Client: What is the starting design, and how does it sit on its target?

Consultant: It is a 67-residue minibinder against a lipocalin-like domain-containing protein from Bacillaceae.

Target: MKRFMLFIILLFVLSACQSEPPKTKFIGETENWKAIAEVKTEEKKNKFILQYKGNEINSIGEFEFKLSSSNGQWGMGAIELNSDGTFKEENKNADTLSIFKASEKNVTIKWNDKEETFSLN

Starting binder: DEVHRLRRDDFSFEFVYDPARDKYLVYYRALRDGRPGRFRWSVPPDGSPEELLDRYYDDFAARTRAQ

This is the structural model for those sequences.
Amino acid sequence: MKRFMLFIILLFVLSACQSEPPKTKFIGETENWKAIAEVKTEEKKNKFILQYKGNEINSIGEFEFKLSSSNGQWGMGAIELNSDGTFKEENKNADTLSIFKASEKNVTIKWNDKEETFSLN
Amino acid sequence: DEVHRLRRDDFSFEFVYDPARDKYLVYYRALRDGRPGRFRWSVPPDGSPEELLDRYYDDFAARTRAQ
């Protein structure tokens, strides 16, 4: 049975096939906005990034957003864009982590009496 | 700094004064529908937390409505 060890090694290699890891990054965009929701699983953190797609960054002023899912809602208001037209937020709250992990998520953004709602996929 | 906790109707509010920005940060959540949720806002610090809640309550509550 001199080749039996080689066969066992081959079976071990085949069993090393791994399932695809859980989705950790969700992206969506509309005419005026792009949003990224990211789960940093090892650190138990979430990262949320908004990017205004228009040219008049300074005209946005204070705005608000809400991330809605089957696992709950998370939102912030009275916020402003950075000079590069982005807003970034990290958090470690367990309730928000559950919201960010949901497979179906929507973002609503309200600015200057305007409103857009879009999915993150 | 000190967290001032208030409850009104089906909502819980936490007011935290932010001296660097000279604003109250307002963290709030709906208590009733069983889904977790957290919201953060800021308001000018031109009143006590109780007075500010009276002034802004309808705005805070409206933001928790489902789309």

The binder's fourth strand pairs with a target strand, with Pro36, Arg38 and Arg40 hydrogen-bonding backbone to backbone along target Gln73, Gly75 and Gly77. Binder Phe39 and Trp41 rest on the target's sheet. Binder Lys23 and Arg63 form salt bridges with target Glu62 and Glu64, respectively, while binder Arg63 and Arg65 hydrogen-bond to target Lys66 through backbone atoms. All structures and binding effects here are computed rather than measured, so they may be mistaken.

Client: What happens with Arg40→Asn + Arg65→Lys in the binder?

Consultant: The pair underperforms badly in silico. Arg40 normally pairs with the target strand and lies against target Met76, while Arg65 bonds to target Lys66. The variant has no reliable placement, so its contacts are unknown. Asparagine's low preference for strands may contribute, but either replacement could be responsible.

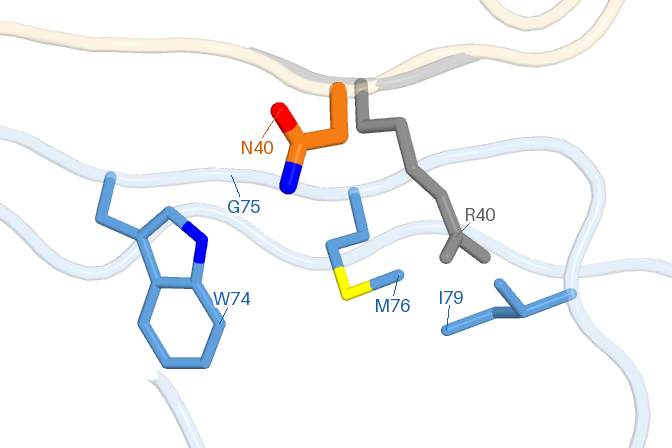
Arg40→Asn near target Trp74, Gly75 and Met76, with the old side chain gray, the new one orange and target residues blue. Each close-up shows one of several predicted models, with close polar atoms joined by dashes; only those that persist from model to model count as bonds in the text.

Client: And Lys23→Arg + Arg38→Leu?

Consultant: That is a large predicted gain, and it becomes the baseline. Leu38 keeps the backbone bonds, but its side chain settles against target helix residues Asp95 and Thr96 instead of Asn93. A compact nonpolar group plausibly fits there better. On the third strand, Arg23 only grazes target Glu62 and Ala78, without the earlier salt bridge. That points toward leucine, though this step cannot separate the replacements.

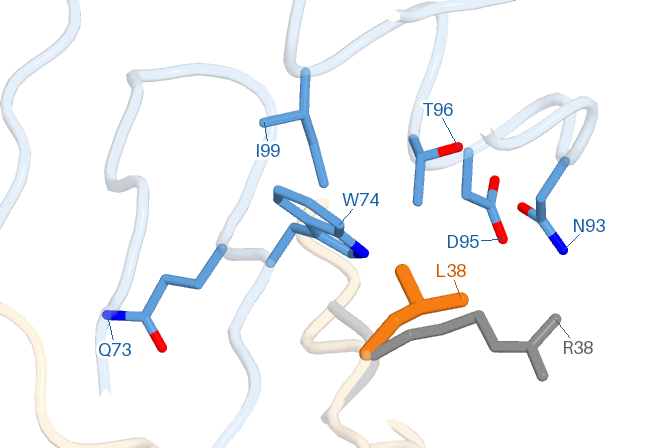
Arg38→Leu near target Asn93, Asp95 and Thr96.

Client: How does Phe39→Tyr + Arg40→Ser fare?

Consultant: The modelled interaction gets much weaker. The binder shifts, with Tyr39 lying against target Gln73 instead of Lys66 and Gly75. Ser40 touches target Trp74 and keeps the backbone bond to Gly75, but loses Gly77. Binder Pro36 also leaves target Asp95, and Arg65 releases target Lys66. The added hydroxyl or the smaller residue at 40 may disturb the strand pairing.

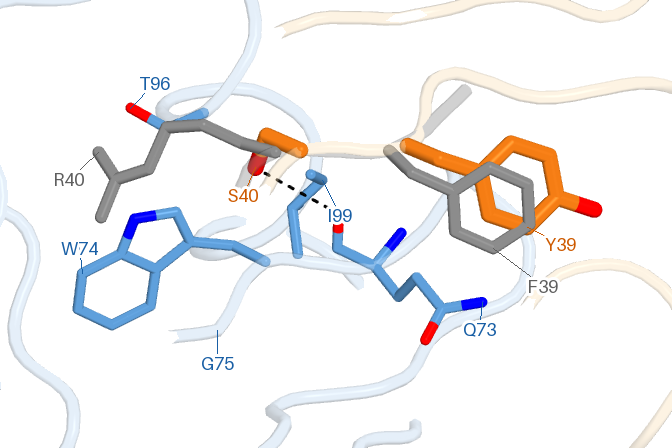
Phe39→Tyr + Arg40→Ser near target Gln73, Trp74 and Gly75, with the old binder laid onto the new pose.

Client: What about Gly34→Ser + Phe39→Thr?

Consultant: This is a far poorer predicted binder, with no dependable docking. Gly34 sits in a loop without steady target contact, whereas Phe39 covers target Lys66 and Gly75. Glycine leaves open space on a sheet that a ring can fill and threonine probably cannot. Serine could also strain the loop.

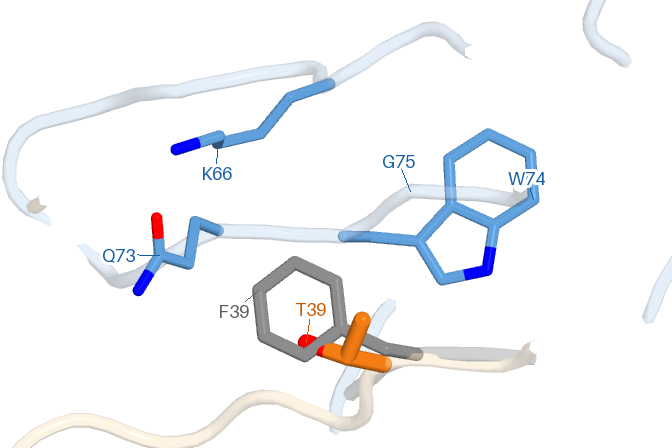
Phe39→Thr near target Lys66, Gln73 and Gly75.

Client: What does Leu38→Lys + Arg65→Met do?

Consultant: It brings a large predicted loss. Lys38 keeps the strand pairing but trades target Asp95 and Thr96 for Asn93, as in the starting design. Met65 loses the bond to target Lys66, and binder Pro36 comes off Asp95. Even with an aspartate nearby, positive charge at 38 seems a poor substitute for packing, though Met65 may share the blame.

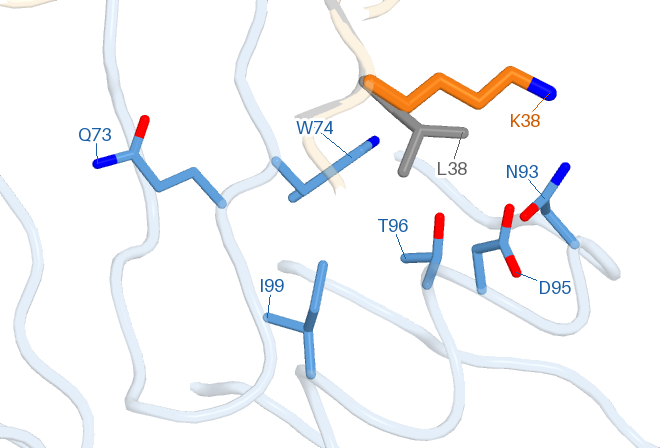
Leu38→Lys near target Asn93, Asp95 and Thr96.

Client: And Arg35→Asn + Arg63→His?

Consultant: The combination is computed to be unfavorable. Early in the pairing strand, Asn35 bonds to the backbone of target Gly72 instead of Ser70. On the binder's helix, His63 keeps the bond to target Lys66 but replaces the Glu64 salt bridge with a hydrogen bond. Binder Pro36 loses target Asp95 again. Any of these differences could matter.

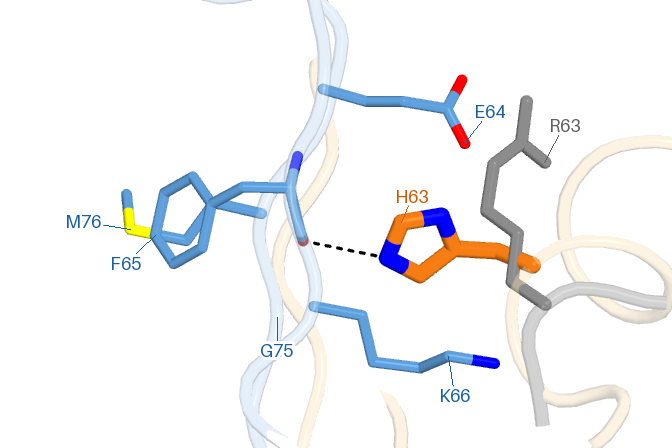
Arg63→His near target Glu64, Phe65 and Lys66.

Client: What comes of Ser42→Ala + Arg63→Asp?

Consultant: The modelled interaction becomes far weaker. Ala42, like serine, only brushes target Gly77 and Ala78. Asp63, however, puts a negative charge beside target Glu64, so repulsion in place of a salt bridge is the likely cause. Binder residues 63 and 65 both lose their bonds to target Lys66, although Phe39 picks up target Gln73.

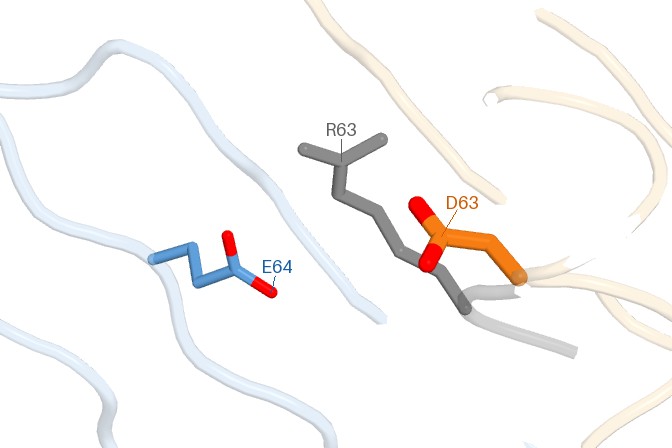
Arg63→Asp beside target Glu64.

Client: How about Trp41→Thr + Ser42→Ala?

Consultant: This outperforms the baseline in silico, and both replacements carry forward. Tryptophan spreads over target Glu64, Met76, Gly77 and Ala78, while threonine rests only on Gly77. Ala42 remains marginal. Reduced contact does not itself explain a gain, but a small, beta-branched residue may support the strand better than a bulky ring.

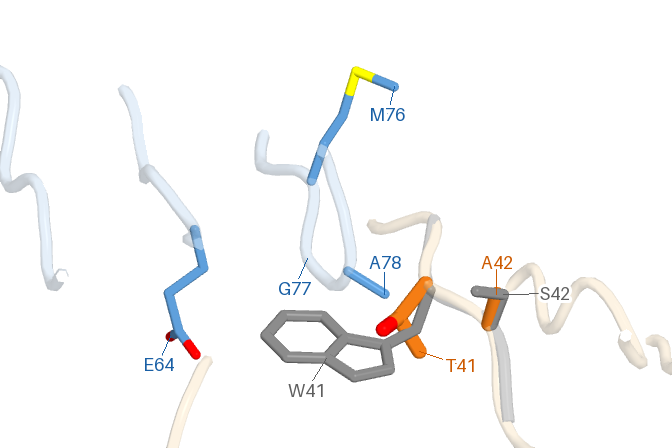
Trp41→Thr + Ser42→Ala near target Glu64, Met76, Gly77 and Ala78.

Client: What if the next step is Leu38→Arg + Thr41→Trp?

Consultant: Restoring those starting residues gives a large predicted loss. Arg38 moves from target Asp95 to Asn93, Trp41 reaches target Glu64 as well as Gly77, and Phe39 regains target Gln73. Since Arg23 and Ala42 are still present, the result supports Leu38 and Thr41 as a pair, without dividing the credit between them.

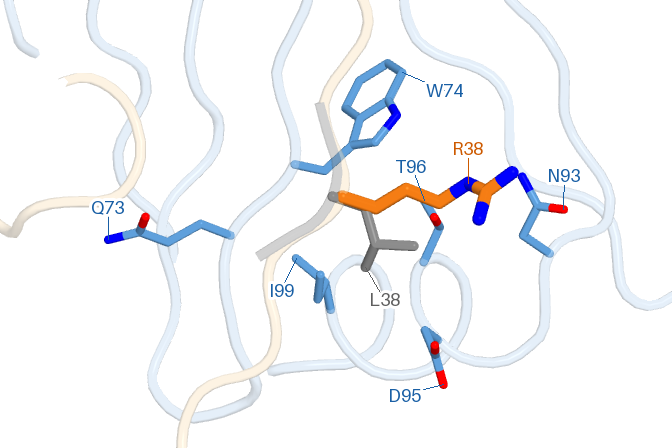
Leu38→Arg near target Asn93, Asp95 and Thr96.

Client: And Phe11→Ile + Arg29→Met?

Consultant: That yields a better predicted binder and the new baseline. Position 11, on the second strand, has no steady target contact either way. On the third strand, Met29 gives up arginine's salt bridge to target Asp95, while binder Arg63 gains packing against target Glu64. The contacts leave the gain largely unexplained, and an effect on the binder's own fold is possible.

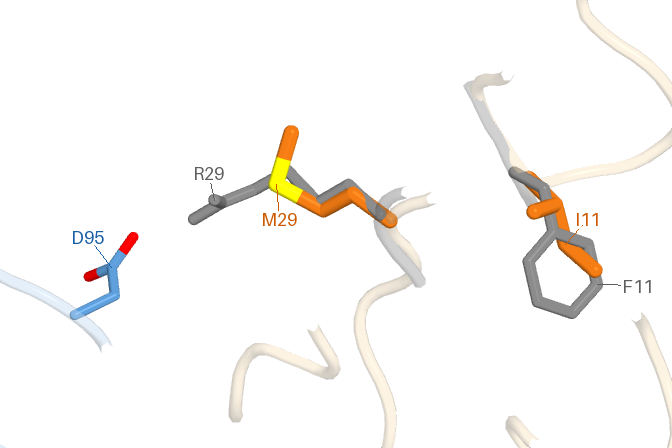
Phe11→Ile + Arg29→Met, with target Asp95 shown.

Client: What is the result of Phe39→Ser + Ala66→Tyr?

Consultant: It underperforms severely in silico, and no trustworthy arrangement emerges. Ala66, in the binder's tail, only skims target Gln73, so tyrosine adds bulk at the periphery. Serine removes the ring covering target Lys66 and Gly75. The resemblance to the Thr39 variant suggests that a small polar residue is inadequate here.

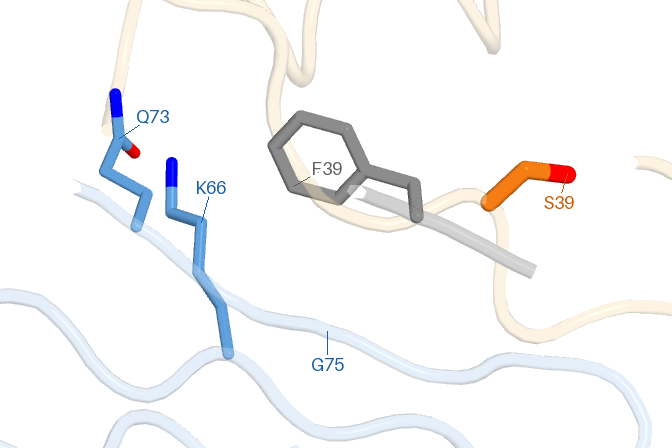
Phe39→Ser near target Lys66, Gln73 and Gly75, with the variant laid onto the earlier design's pose.

Client: How does Arg40→Leu + Gln67→Arg compare?

Consultant: Predicted binding is about the same, so the baseline stays. Leu40 preserves the backbone bonds to target Gly75 and Gly77, suggesting that arginine's charge is dispensable there. At the binder's tip, Arg67 loses glutamine's contact with target Lys66 at no evident net cost.

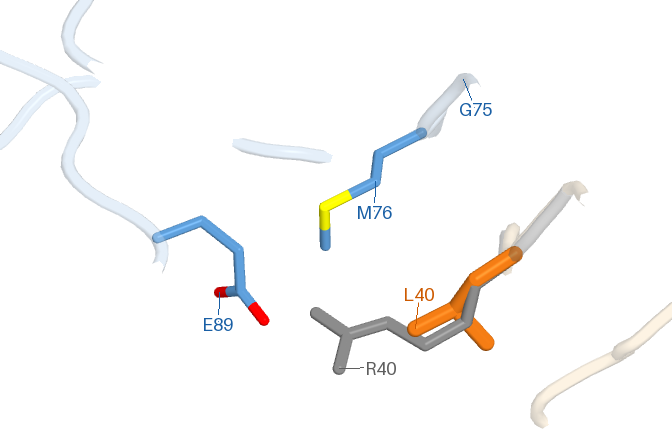
Arg40→Leu near target Gly75, Met76 and Glu89.

Client: And Arg23→Gly + Arg63→Gln?

Consultant: The modelled interaction is essentially unchanged, and neither replacement is kept. The salt bridges to target Glu62, which Arg23 makes in this baseline, and Glu64 both disappear. Gln63 instead bonds to the backbone of target Phe65, keeps its bond to Lys66 and nestles against that lysine. Binder Arg21 gains a bond to target Ala78's backbone, and Phe39 touches target Trp74. These new contacts may offset the lost ones.

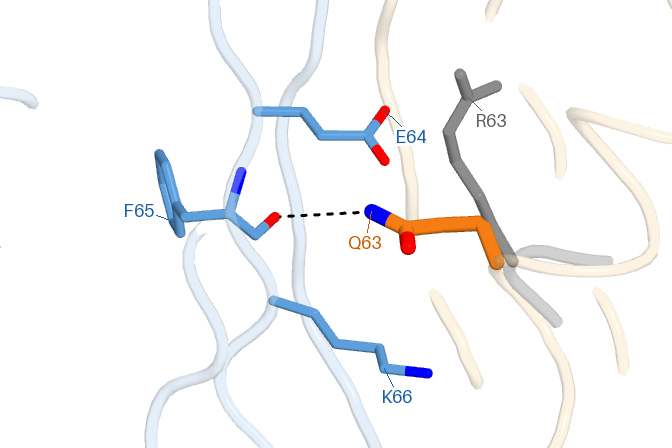
Arg63→Gln near target Glu64, Phe65 and Lys66.

Client: What happens with Phe39→Met + Ala66→Trp?

Consultant: It is a poorer predicted binder. Met39 still covers target Gly75 but loses Lys66, and Trp66 makes only glancing contact with target Ser68 and Gln73. A flexible nonpolar chain seems to do only part of the flat ring's job, though tryptophan may contribute to the loss.

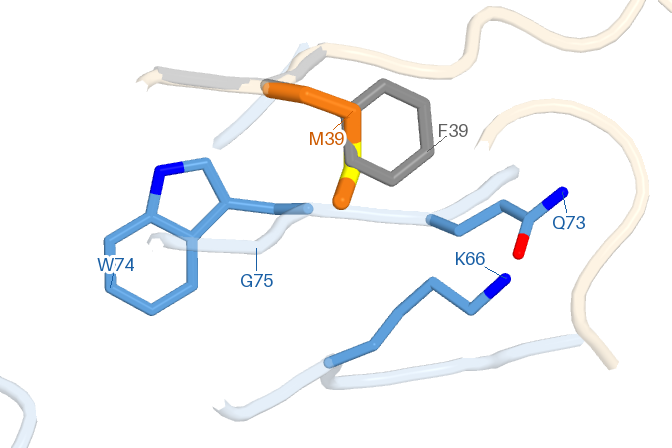
Phe39→Met near target Lys66, Gln73 and Gly75.

Client: What about Arg35→Phe + Arg40→Tyr?

Consultant: These are computed to be unfavorable together. Phe35 lies along target Asn71, Gly72 and Gln73 but cannot make arginine's hydrogen bond to the Ser70 backbone. Tyr40 keeps the strand pairing and adds contact with target Met76, while binder Pro36 loses target Asp95. The Asn35 variant also lacks the Ser70 and Asp95 contacts, so Arg35 may help seat this end of the strand.

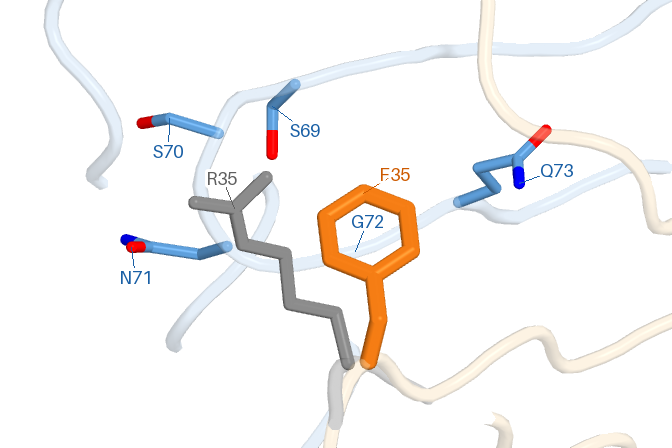
Arg35→Phe near target Ser70, Asn71, Gly72 and Gln73.

Client: And Pro36→Ser + Arg40→Val?

Consultant: The predicted loss is large, with no credible placement on the target. Pro36 normally bonds to target Gln73's backbone and leans on Asp95, and Arg40 pairs with Gly75 and Gly77. Valine generally suits strands, so losing proline's rigidity is a plausible cause, but valine cannot be ruled out.

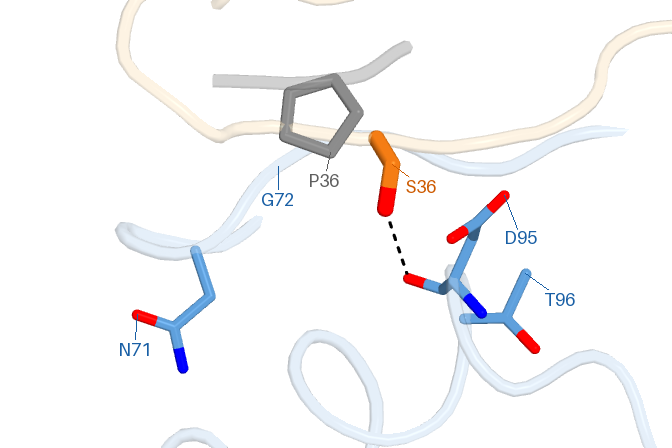
Pro36→Ser near target Asn71, Gly72, Asp95 and Thr96.

Client: How does Gly37→Ser + Pro45→Ala turn out?

Consultant: It performs about level in silico, leaving the baseline in place. Ser37 hydrogen-bonds to target Gln73, which glycine scarcely reaches, and binder Arg65 gains a backbone bond to Gln73 too. Binder Arg63 loses its packing on target Glu64, and loop position 45 has no steady target contact either way. The added bonds bring no apparent net benefit.

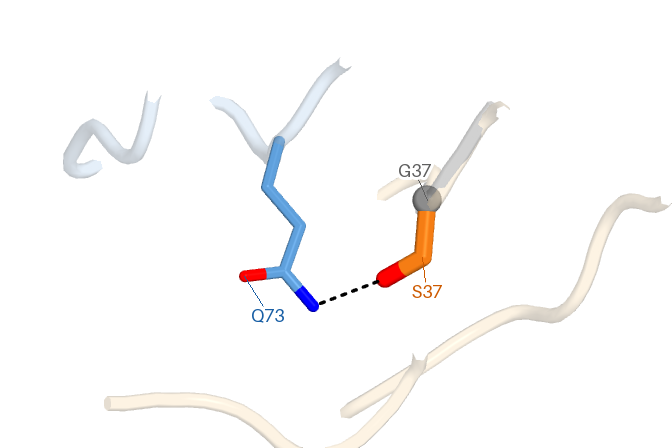
Gly37→Ser beside target Gln73.

Client: Which design is best overall?

Consultant: The one carrying Phe11→Ile + Lys23→Arg + Arg29→Met + Arg38→Leu + Trp41→Thr + Ser42→Ala. It is a far better predicted binder than the start, with a confidently modelled interface.

Final binder: DEVHRLRRDDISFEFVYDPARDRYLVYYMALRDGRPGLFRTAVPPDGSPEELLDRYYDDFAARTRAQ

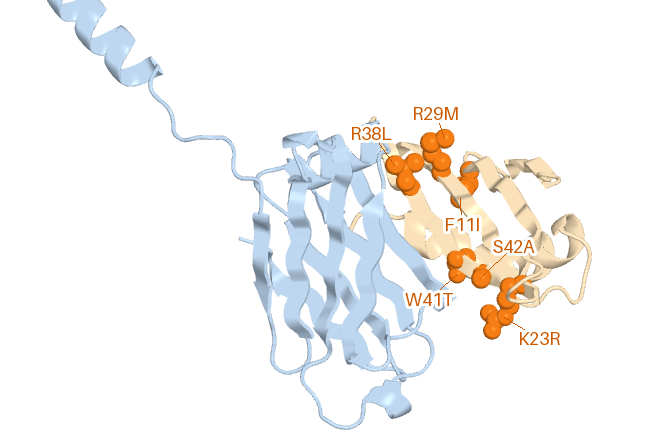
The whole final complex, with the target pale blue, the binder pale orange and side chains that differ from the start as orange spheres.

Client: So what does this target want from a binder?

Consultant: The predictions favor a strand that pairs with target Gln73, Gly75 and Gly77 through binder positions 36, 38 and 40. Along it, they favor arginine at 35 reaching target Ser70, proline at 36 and leucine at 38 against target Asp95, phenylalanine at 39 over target Lys66 and Gly75, and compact threonine at 41 on Gly77. Arginine or leucine serves at 40.

Beside that strand, binder Arg63 and Arg65 hold target Lys66. The salt bridges to target Glu62 and Glu64 look replaceable when other contacts compensate, as in the Gln63 variant.

The predictions argue against negative charge at 63, long positive side chains at 38, small polar residues at 39 or 40, and tryptophan at 41. Since the replacements come in pairs, these individual preferences remain inferences.